# Residue replacements in a nanobody against a human VOC domain

The target is the VOC domain of human 4-hydroxyphenylpyruvate dioxygenase-like protein. The site is a surface of β-strands bearing both hydrophobic and polar side chains, bordered by loops and helices.

Target sequence: RVDHLTLACTPGSSPTLLRWFHDCLGFCHLPLSPGEDPELGLEMTAGFGLGGLRLTALQAQPGSIVPTLVLAESLPGATTRQDQVEQFLARHKGPGLQHVGLYTPNIVEATEGVATAGGQFLAPPGAYYQQPGKERQIRAAGHEPHLLARQGILLDGDKGKFLLQVFTK

Starting binder, a 125-residue nanobody: QVQLQESGGGLVQAGGSLRLSCAASGRISDFFYMGWYRQAPGKEREFVATITSDGSTNYADSVKGRFTISRDNAKNTVYLQMNSLKPEDTAVYYCAAIPRFLARLLPPGQPLGYWGQGTQVTVSS

Folding the sequences together gives this model.
């Protein structure tokens, strides 16, 4: 089941896209944080001149099970490296679907099945699984860090509310 | 958006204690980990501690048992109690609010979120 879609878009384009999805397809802004400014979305940085992103989430109808759409754009002022949205735009030669979030009751088996059928996943950096506390977090969710890393499965969240996901190419 | 301001840094002798505070300009939702990171001159930013909205904590091995992270949701404030300080703890300490699910929306790298400006902690021998 599709949980969400992330669309990489050009800087400054989120308000126009939000309006278009609202007016033409009936999407509504879905706040990612209380008090979020709908015009700005969720603005975040990596700090230290490493850049930042703006994320804006949309849902087709309030409370619907229709997939959440997320718009991702680069914030101005990144000076040292292309962020992952800029890298996608360059590689894809324009805006596009950066990834699809999928829900499955058994992501380990589903991931193996896709790989066996010739599907490919985007590998997260090895450092992701080596973050302080990440291995402990993965084990607290009932998984083995090396197994998840081998399959490119990410885990995030806290006790009782863990999300497992993969990024497809 | 949420703005974070650290305070409580300073100069302290080895073996001493400091308490850092991080005040948020607005309510921090349960979608965020709050945390502390540090960066010594010439080194990469290092994870120190995180706390979830329900109070679960994680610590870097280098500070475990010496540092305690806590939060006061009524004040929108996160604290880092630093005991038994060592010269190697000398760094600029940064407060961060990191959305839980945003690592899921993008391939992981440096944590994305809201960052404070930092507060200097200097531990003399």
């Amino acid at each position: 089941r599709v949980d969400h879609l992330t669309l990489a878009c050009t800087p400054g384009s989120s308000p126009t896209l939000l309006r278009w999805f609202h007016d033409c397809l009936g999407f509504c802004h879905l706040p990612l944080s209380p008090g979020e400014d709908p015009e700005l979305g969720l603005e975040m940085t990596a700090g230290f001149g490493l850049g930042g992103l703006r994320l804006t989430a949309l849902q087709a109808q309030p409370g619907s099970i229709v997939p959440t759409l997320v718009l991702a754009e680069s914030l101005p002022g990144a000076t040292t490296r292309q962020d992952q949205v800029e890298q996608f735009l360059a590689r894809h030669k324009g805006p596009g679907l950066q990834h699809v979030g999928l829900y499955t009751p058994n992501i380990v088996e589903a991931t193996e099945g896709v790989a066996t059928a010739g599907g490919q996943f985007l590998a997260p950096p090895g450092a992701y699984y080596q973050q302080p506390g990440k291995e402990r977090q993965i084990r607290a969710a009932g998984h083995e860090p090396h197994l998840l890393a081998r399959q490119g499965i990410l885990l995030d969240g806290d006790k009782g509310k863990f999300l497992l996901q993969v990024f497809t190419k | 958006q949420v703005q974070l301001q650290e305070s409580g840094g300073g100069l302290v002798q080895a073996g001493g204690s400091l308490r850092l505070s991080c005040a948020a300009s607005g309510r921090i939702s349960d979608f965020f980990y709050m945390g502390w990171y540090r960066q010594a001159p010439g080194k990469e930013r290092e994870f120190v501690a995180t706390i979830t909205s329900d109070g679960s904590t994680n610590y870097a091995d280098s500070v475990k048992g010496r540092f305690t992270i806590s939060r006061d949701n009524a004040k929108n404030t996160v604290y880092l109690q630093m005991n038994s300080l060592k010269p190697e703890d000398t760094a600029v300490y940064y407060c961060a609010a990191i959305p839980r699910f945003l690592a899921r929306l993008l391939p992981p790298g440096q944590p994305l979120g809201y960052w404070g400006q930092g507060t200097q902690v200097t531990v003399s021998s």

Numbering is sequential along each chain and follows no antibody scheme. The starting binder meets the target mainly through its CDR3 loop, with help from CDR1 and the framework. Every structure and outcome here is computed, and none has been checked by experiment.

## Trial 1: L106F

Binder Leu106, in CDR3, rests against target Gln84. With L106F the design ranks slightly better and becomes the current lead. Phe106 keeps that contact and adds target Leu53, Ala72 and Val85, so the larger ring probably fills this mostly hydrophobic patch more completely.

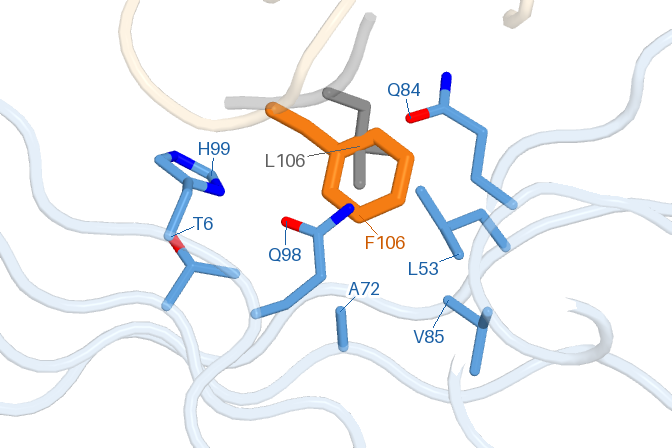
L106F near target Leu53, Ala72, Gln84 and Val85, with the old side chain gray, the new one orange and target residues blue. Throughout, dashed lines are the polar contacts of just the one model drawn; the text follows the consensus of the predictions, so the two can differ.

## Trial 2: F31I and F101Y

Binder Phe31 (CDR1) lies against target Leu42, while Phe101 (CDR3) grazes target Asp156. The pair of replacements ranks about the same and is not kept. Ile31 meets target Ser33, and Tyr101 contacts target Leu32 and Leu42, hydrogen bonding to the Leu32 backbone. The loss of a backbone hydrogen bond from binder Leu105 to target His99 may offset these gains.

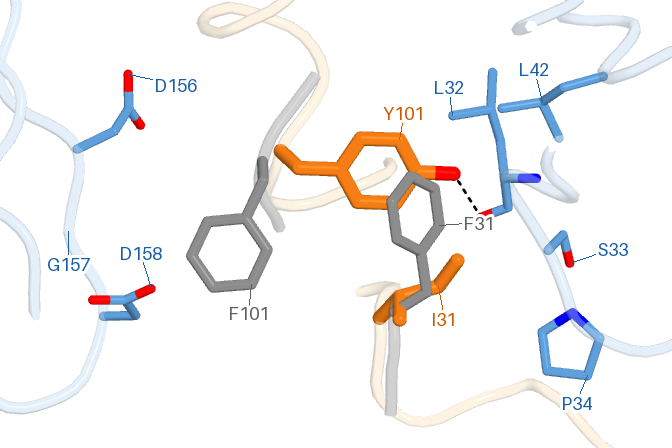
F31I and F101Y with target Leu32, Ser33, Leu42 and Asp156.

## Trial 3: F31Y

F31Y adds a hydroxyl to the CDR1 ring that touches target Leu42. The ranking hardly moves, and the current lead stands. Tyr31 lies against target Ser33 and Pro34, and binder Leu105 again loses its bond to target His99, apparently an even exchange.

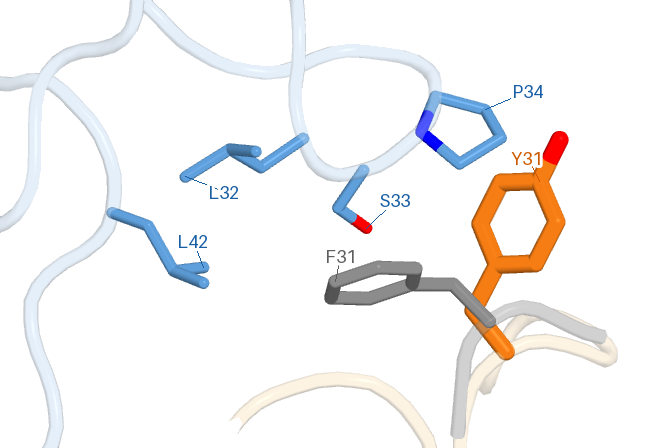
F31Y beside target Leu32, Ser33, Pro34 and Leu42.

## Trial 4: F101S and L112V

Both replacements shrink CDR3 side chains: Phe101, which skims target Asp156, and Leu112, which contacts target Thr45, Ala46 and Leu53. The variant ranks level with the current lead and is set aside. Ser101 just reaches target Leu32, Val112 trades target Leu53 for Met44, and other contacts come and go. The ring at binder position 101 therefore seems dispensable.

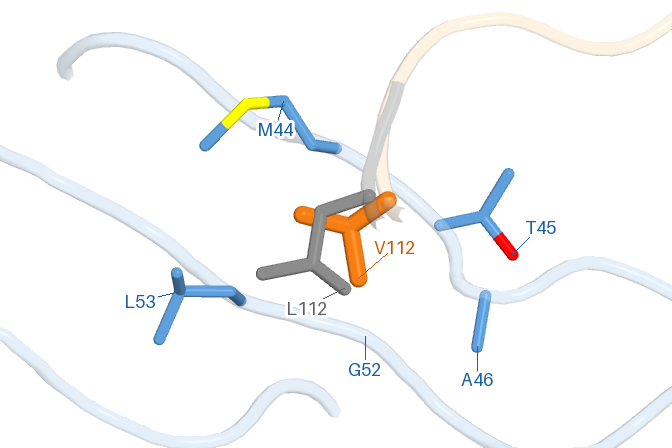
L112V with target Met44, Thr45, Ala46 and Leu53.

## Trial 5: L105F and F106L

In CDR3, Leu105 touches target Leu32 and hydrogen bonds through its backbone to Thr6 and His99. Binder Phe106 covers target Leu53, Ala72, Gln84 and Val85. Swapping the two residues leaves the ranking about the same, so neither is carried forward. Phe105 adds target Val70, while Leu106 meets target Leu53, Leu55 and Gln84. The new ring may compensate for the one removed.

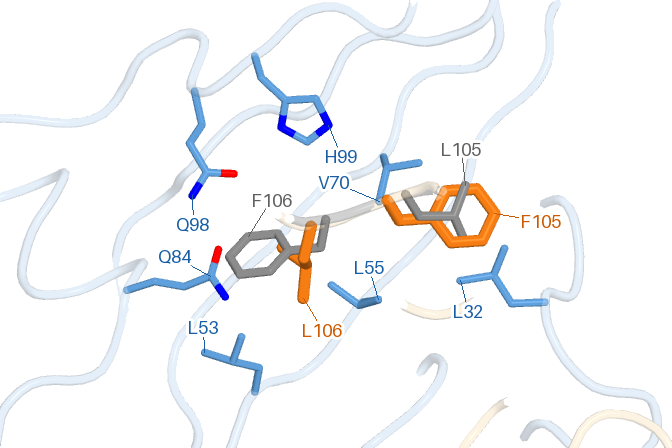
L105F and F106L among target Leu32, Leu53, Leu55, Val70 and Gln84.

## Trial 6: N58Y, F101N and P108D

Binder Asn58 (CDR2) brushes target Pro132, Gly133 and Arg136, and binder Phe101 lightly touches target Asp156. Pro108 (CDR3) sits against target Tyr128 and Leu154, with a backbone hydrogen bond to Gln84. This combination ranks worse and is dropped. The binder has no reliable predicted placement. Exchanging a rigid proline for a charge beside hydrophobic residues is a plausible cause, but no replacement is isolated.

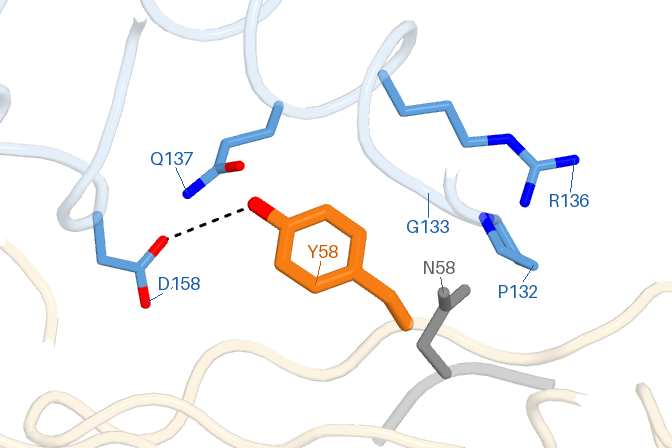
N58Y with target Pro132, Gly133 and Arg136.

## Trial 7: F106Q, P107F and P108S

In CDR3, Phe106 occupies the patch around target Leu53, Pro107 touches target Phe167, and Pro108 touches target Tyr128 and Leu154. Both proline backbones hydrogen bond to target Gln84. The triple replacement ranks worse, leaving the current lead in place. Its position on the target is too uncertain to assign contacts. Hydrophobic packing and loop rigidity may both suffer.

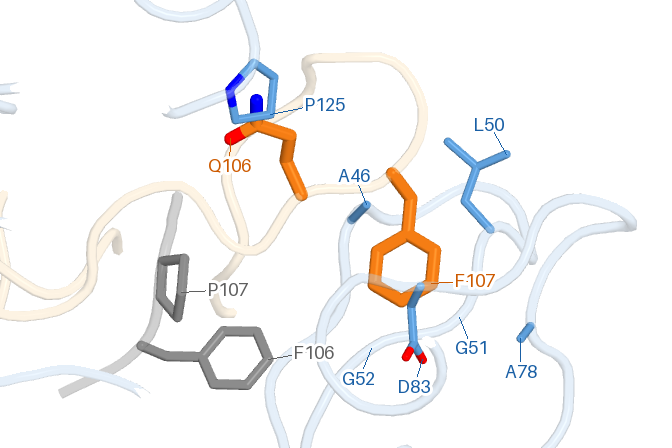
F106Q and P107F, with the old binder laid onto the new pose, near target Ala46, Leu50, Asp83 and Pro125.

## Trial 8: G113Y

Gly113, in CDR3, forms a backbone-to-backbone hydrogen bond with Thr45 on a target strand. G113Y ranks far worse and is discarded. No dependable arrangement of the complex emerges. Such close pairing of backbones may leave no room for a side chain, or may require a conformation that glycine adopts most easily.

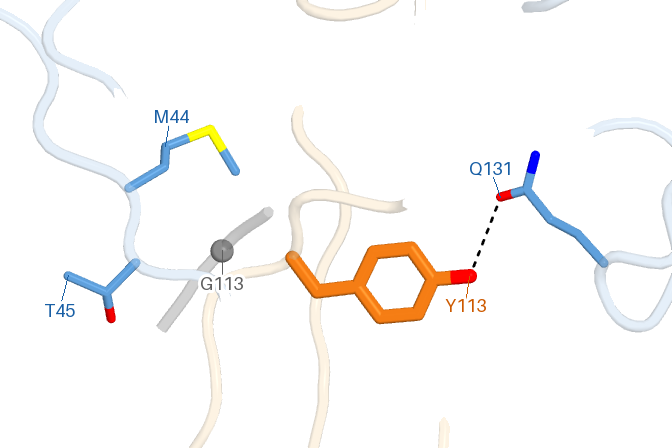
G113Y with target Met44, Thr45 and Gln131.

## Trial 9: F32Y and F101I

Binder Phe32 (CDR1) has only marginal contact with target Ser33 and Leu42, as binder Phe101 does with target Asp156. Together the replacements rank better, and both enter the current lead. Tyr32 has no persistent target contact, and Ile101 only brushes target Leu32 and Leu42. Binder Pro99 gains target Leu42 and binder Gln110 gains target Ala46, while binder Leu112 loses target Thr45. CDR3 may settle more favorably, but the contacts do not clearly explain the gain or single out either replacement.

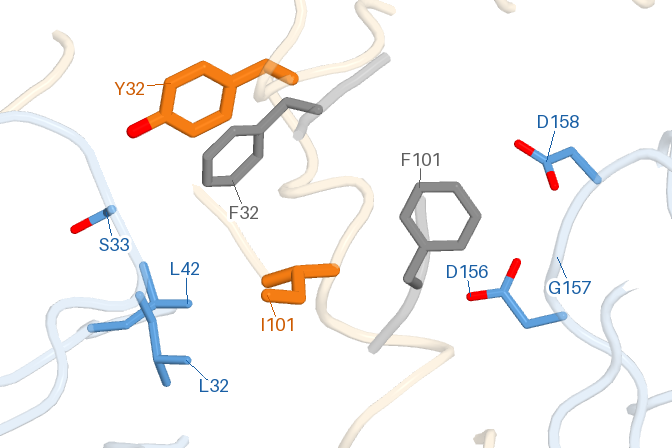
F32Y and F101I with target Leu32, Ser33, Leu42 and Asp156.

## Trial 10: R104S and G113N

In CDR3, Arg104 grazes target His4, Asp156 and Leu163, and the Gly113 backbone hydrogen bonds to target Thr45. The resulting design ranks far worse and is not retained. It cannot be placed reliably on the target. Given trial 8, losing the glycine is the likelier cause, although R104S may contribute.

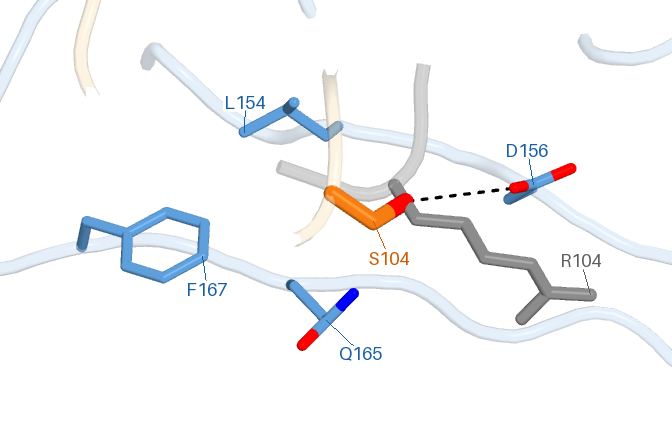
R104S, with the old binder laid onto the new pose, near target Leu154, Asp156, Gln165 and Phe167.

## Trial 11: F31L, F106W and Q110E

Binder Phe31 now contacts target Leu32, Ser33, Pro34 and Leu42. In CDR3, Phe106 covers the patch around target Leu53, and Gln110 meets target Ala46 and Gln82. The ranking is essentially unchanged, and the current lead stays. Trp106 additionally reaches target Thr6, Gln98 and His99, and Glu110 forms a salt bridge with target Arg81. Leu31 keeps only target Pro34, and binder Gly113 loses part of its hydrogen bonding to target Thr45, so gains and losses may cancel.

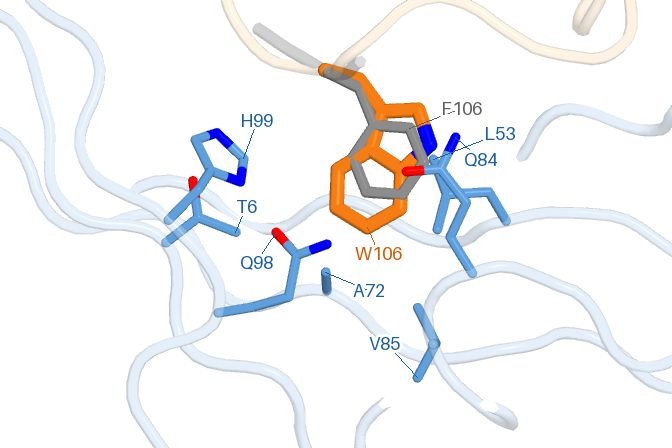
F106W among target Thr6, Leu53, Ala72, Gln84, Val85, Gln98 and His99.

## Trial 12: F31Y and I98T

Binder Phe31 lies along target Leu32 to Pro34 and Leu42, whereas Ile98 (CDR3) has no lasting target contact. This variant ranks about equal to the current lead and is not adopted. Tyr31 retains only target Pro34, and Thr98 stays off the interface. In possible compensation, binder Asp30 forms a salt bridge with target Lys159, and binder Tyr33 hydrogen bonds to the backbone of target Gly157.

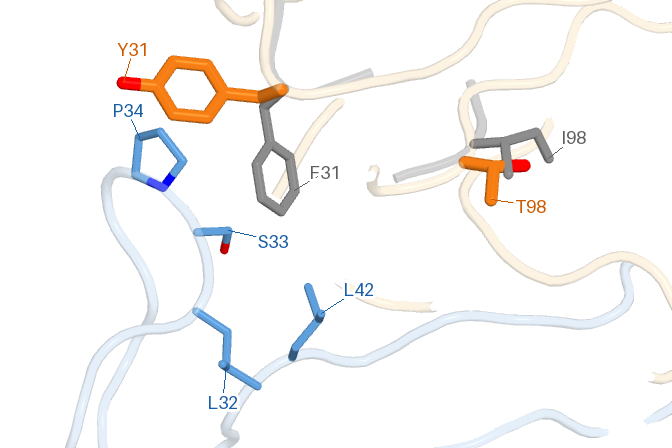
F31Y and I98T with target Leu32, Ser33, Pro34 and Leu42.

## Trial 13: T57Q and P107N

Thr57 (CDR2) has no consistent target partner. Pro107 (CDR3) rests on target His99 and Phe167, its backbone bonded to Gln84. With both replaced, the design ranks worse and is dropped. Gln57 skims target Arg136. Asn107 keeps the backbone bond and target Phe167 but trades His99 for Pro124, and binder Pro108 loses target Tyr128 and Leu154. Proline at 107 may hold its neighbor in place, though P107N is not tested alone.

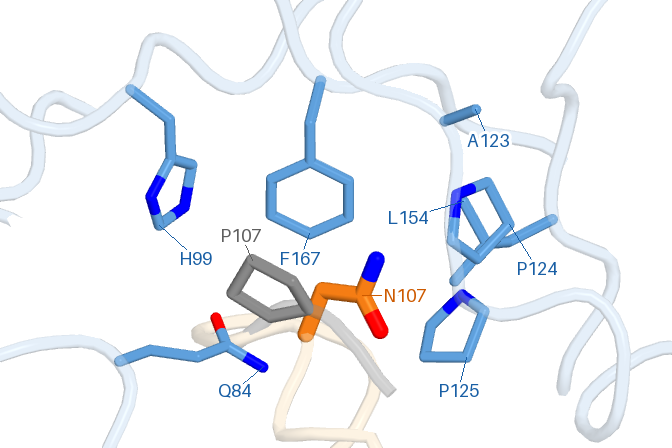
P107N with target Gln84, His99, Pro124, Leu154 and Phe167.

## Trial 14: F31W and Q110M

Binder Phe31 touches target Leu32 to Pro34 and Leu42, and binder Gln110 touches target Ala46 and Gln82. No real change in rank follows, so the current lead remains. Trp31 loses target Leu42, Met110 adds target Leu50, and binder Tyr33 and Asp54 gain hydrogen bonds to target Asp156 and Lys159, respectively. Both replaced positions appear tolerant of varied side chains.

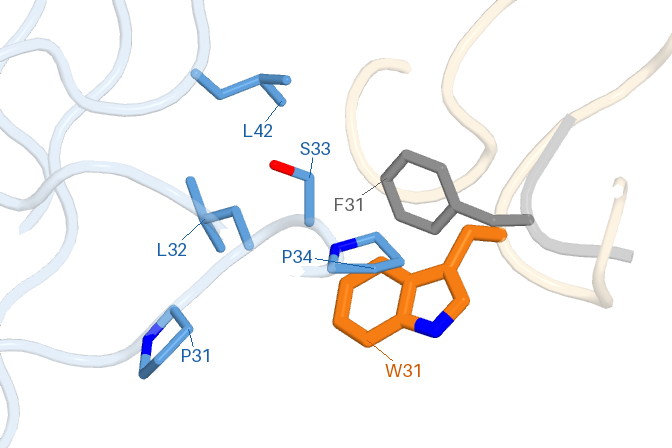
F31W beside target Leu32, Ser33, Pro34 and Leu42.

## Trial 15: F31Y, Y33D and I98T

Binder Phe31 contacts target Leu32 to Pro34 and Leu42, while Tyr33 (CDR1) and Ile98 (CDR3) lack stable target contacts. The combination ranks better and becomes the current lead. Tyr31 touches target Pro34, and neither Asp33 nor Thr98 steadily engages the target. Binder Asp54, Leu112 and Tyr114 gain contacts with target Asp158, Gly52 and Glu43, respectively. Only Y33D separates this design from trial 12, so it accounts for the gain in this background. Its effect is presumably indirect, as the contacts offer no clear mechanism.

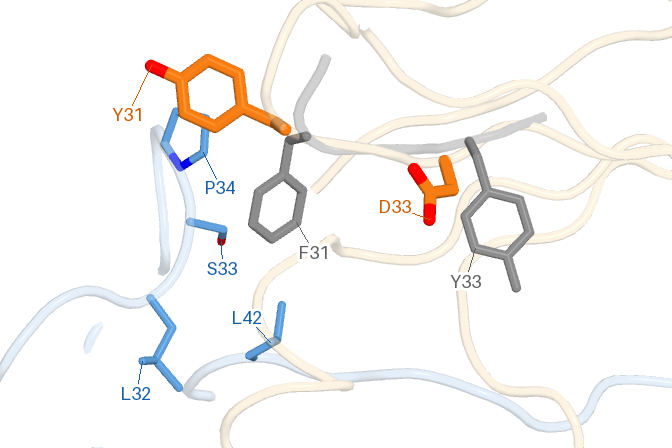
F31Y and Y33D with target Leu32, Ser33, Pro34 and Leu42.

## The design with F31Y, F32Y, Y33D, I98T, F101I and L106F

The trial 15 design is the best overall and ranks far better than the start. Confidence in its predicted interface is moderate.

Final sequence: QVQLQESGGGLVQAGGSLRLSCAASGRISDYYDMGWYRQAPGKEREFVATITSDGSTNYADSVKGRFTISRDNAKNTVYLQMNSLKPEDTAVYYCAATPRILARLFPPGQPLGYWGQGTQVTVSS

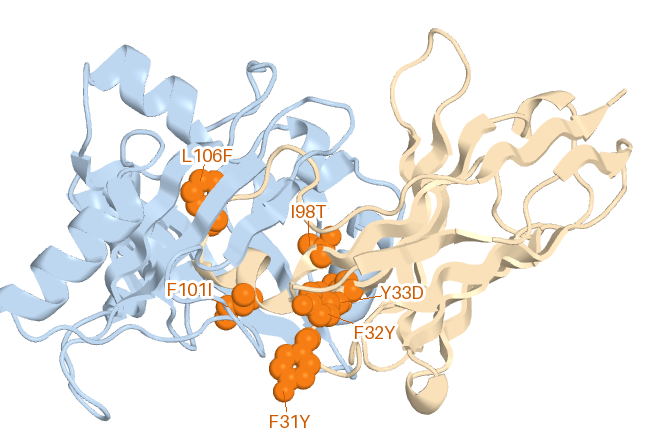
The whole final complex, with the target pale blue, the binder pale orange and side chains that differ from the start as orange spheres.

The predictions favor an interface carried by a largely hydrophobic CDR3. Position 106 suits a large nonpolar side chain against target Leu53 and Val85, with phenylalanine slightly ahead of leucine and tryptophan tolerated in combination. Binder Pro107 and Pro108 bond to target Gln84 while covering Phe167, Tyr128 and Leu154, and binder Gly113 pairs with the backbone of target Thr45. Framework Arg45, Tyr94 and Trp115, never varied here, contact the target loop around Phe48.

Binder positions 31 and 110 accept diverse side chains, and position 101 needs no ring. Ile101 is favored together with Tyr32, as is Asp33 alongside Tyr31 and Thr98. Added contacts alone do not ensure a better ranking. The predictions argue against combinations that disturb the Pro107–Pro108 pair and, most strongly, against replacing Gly113.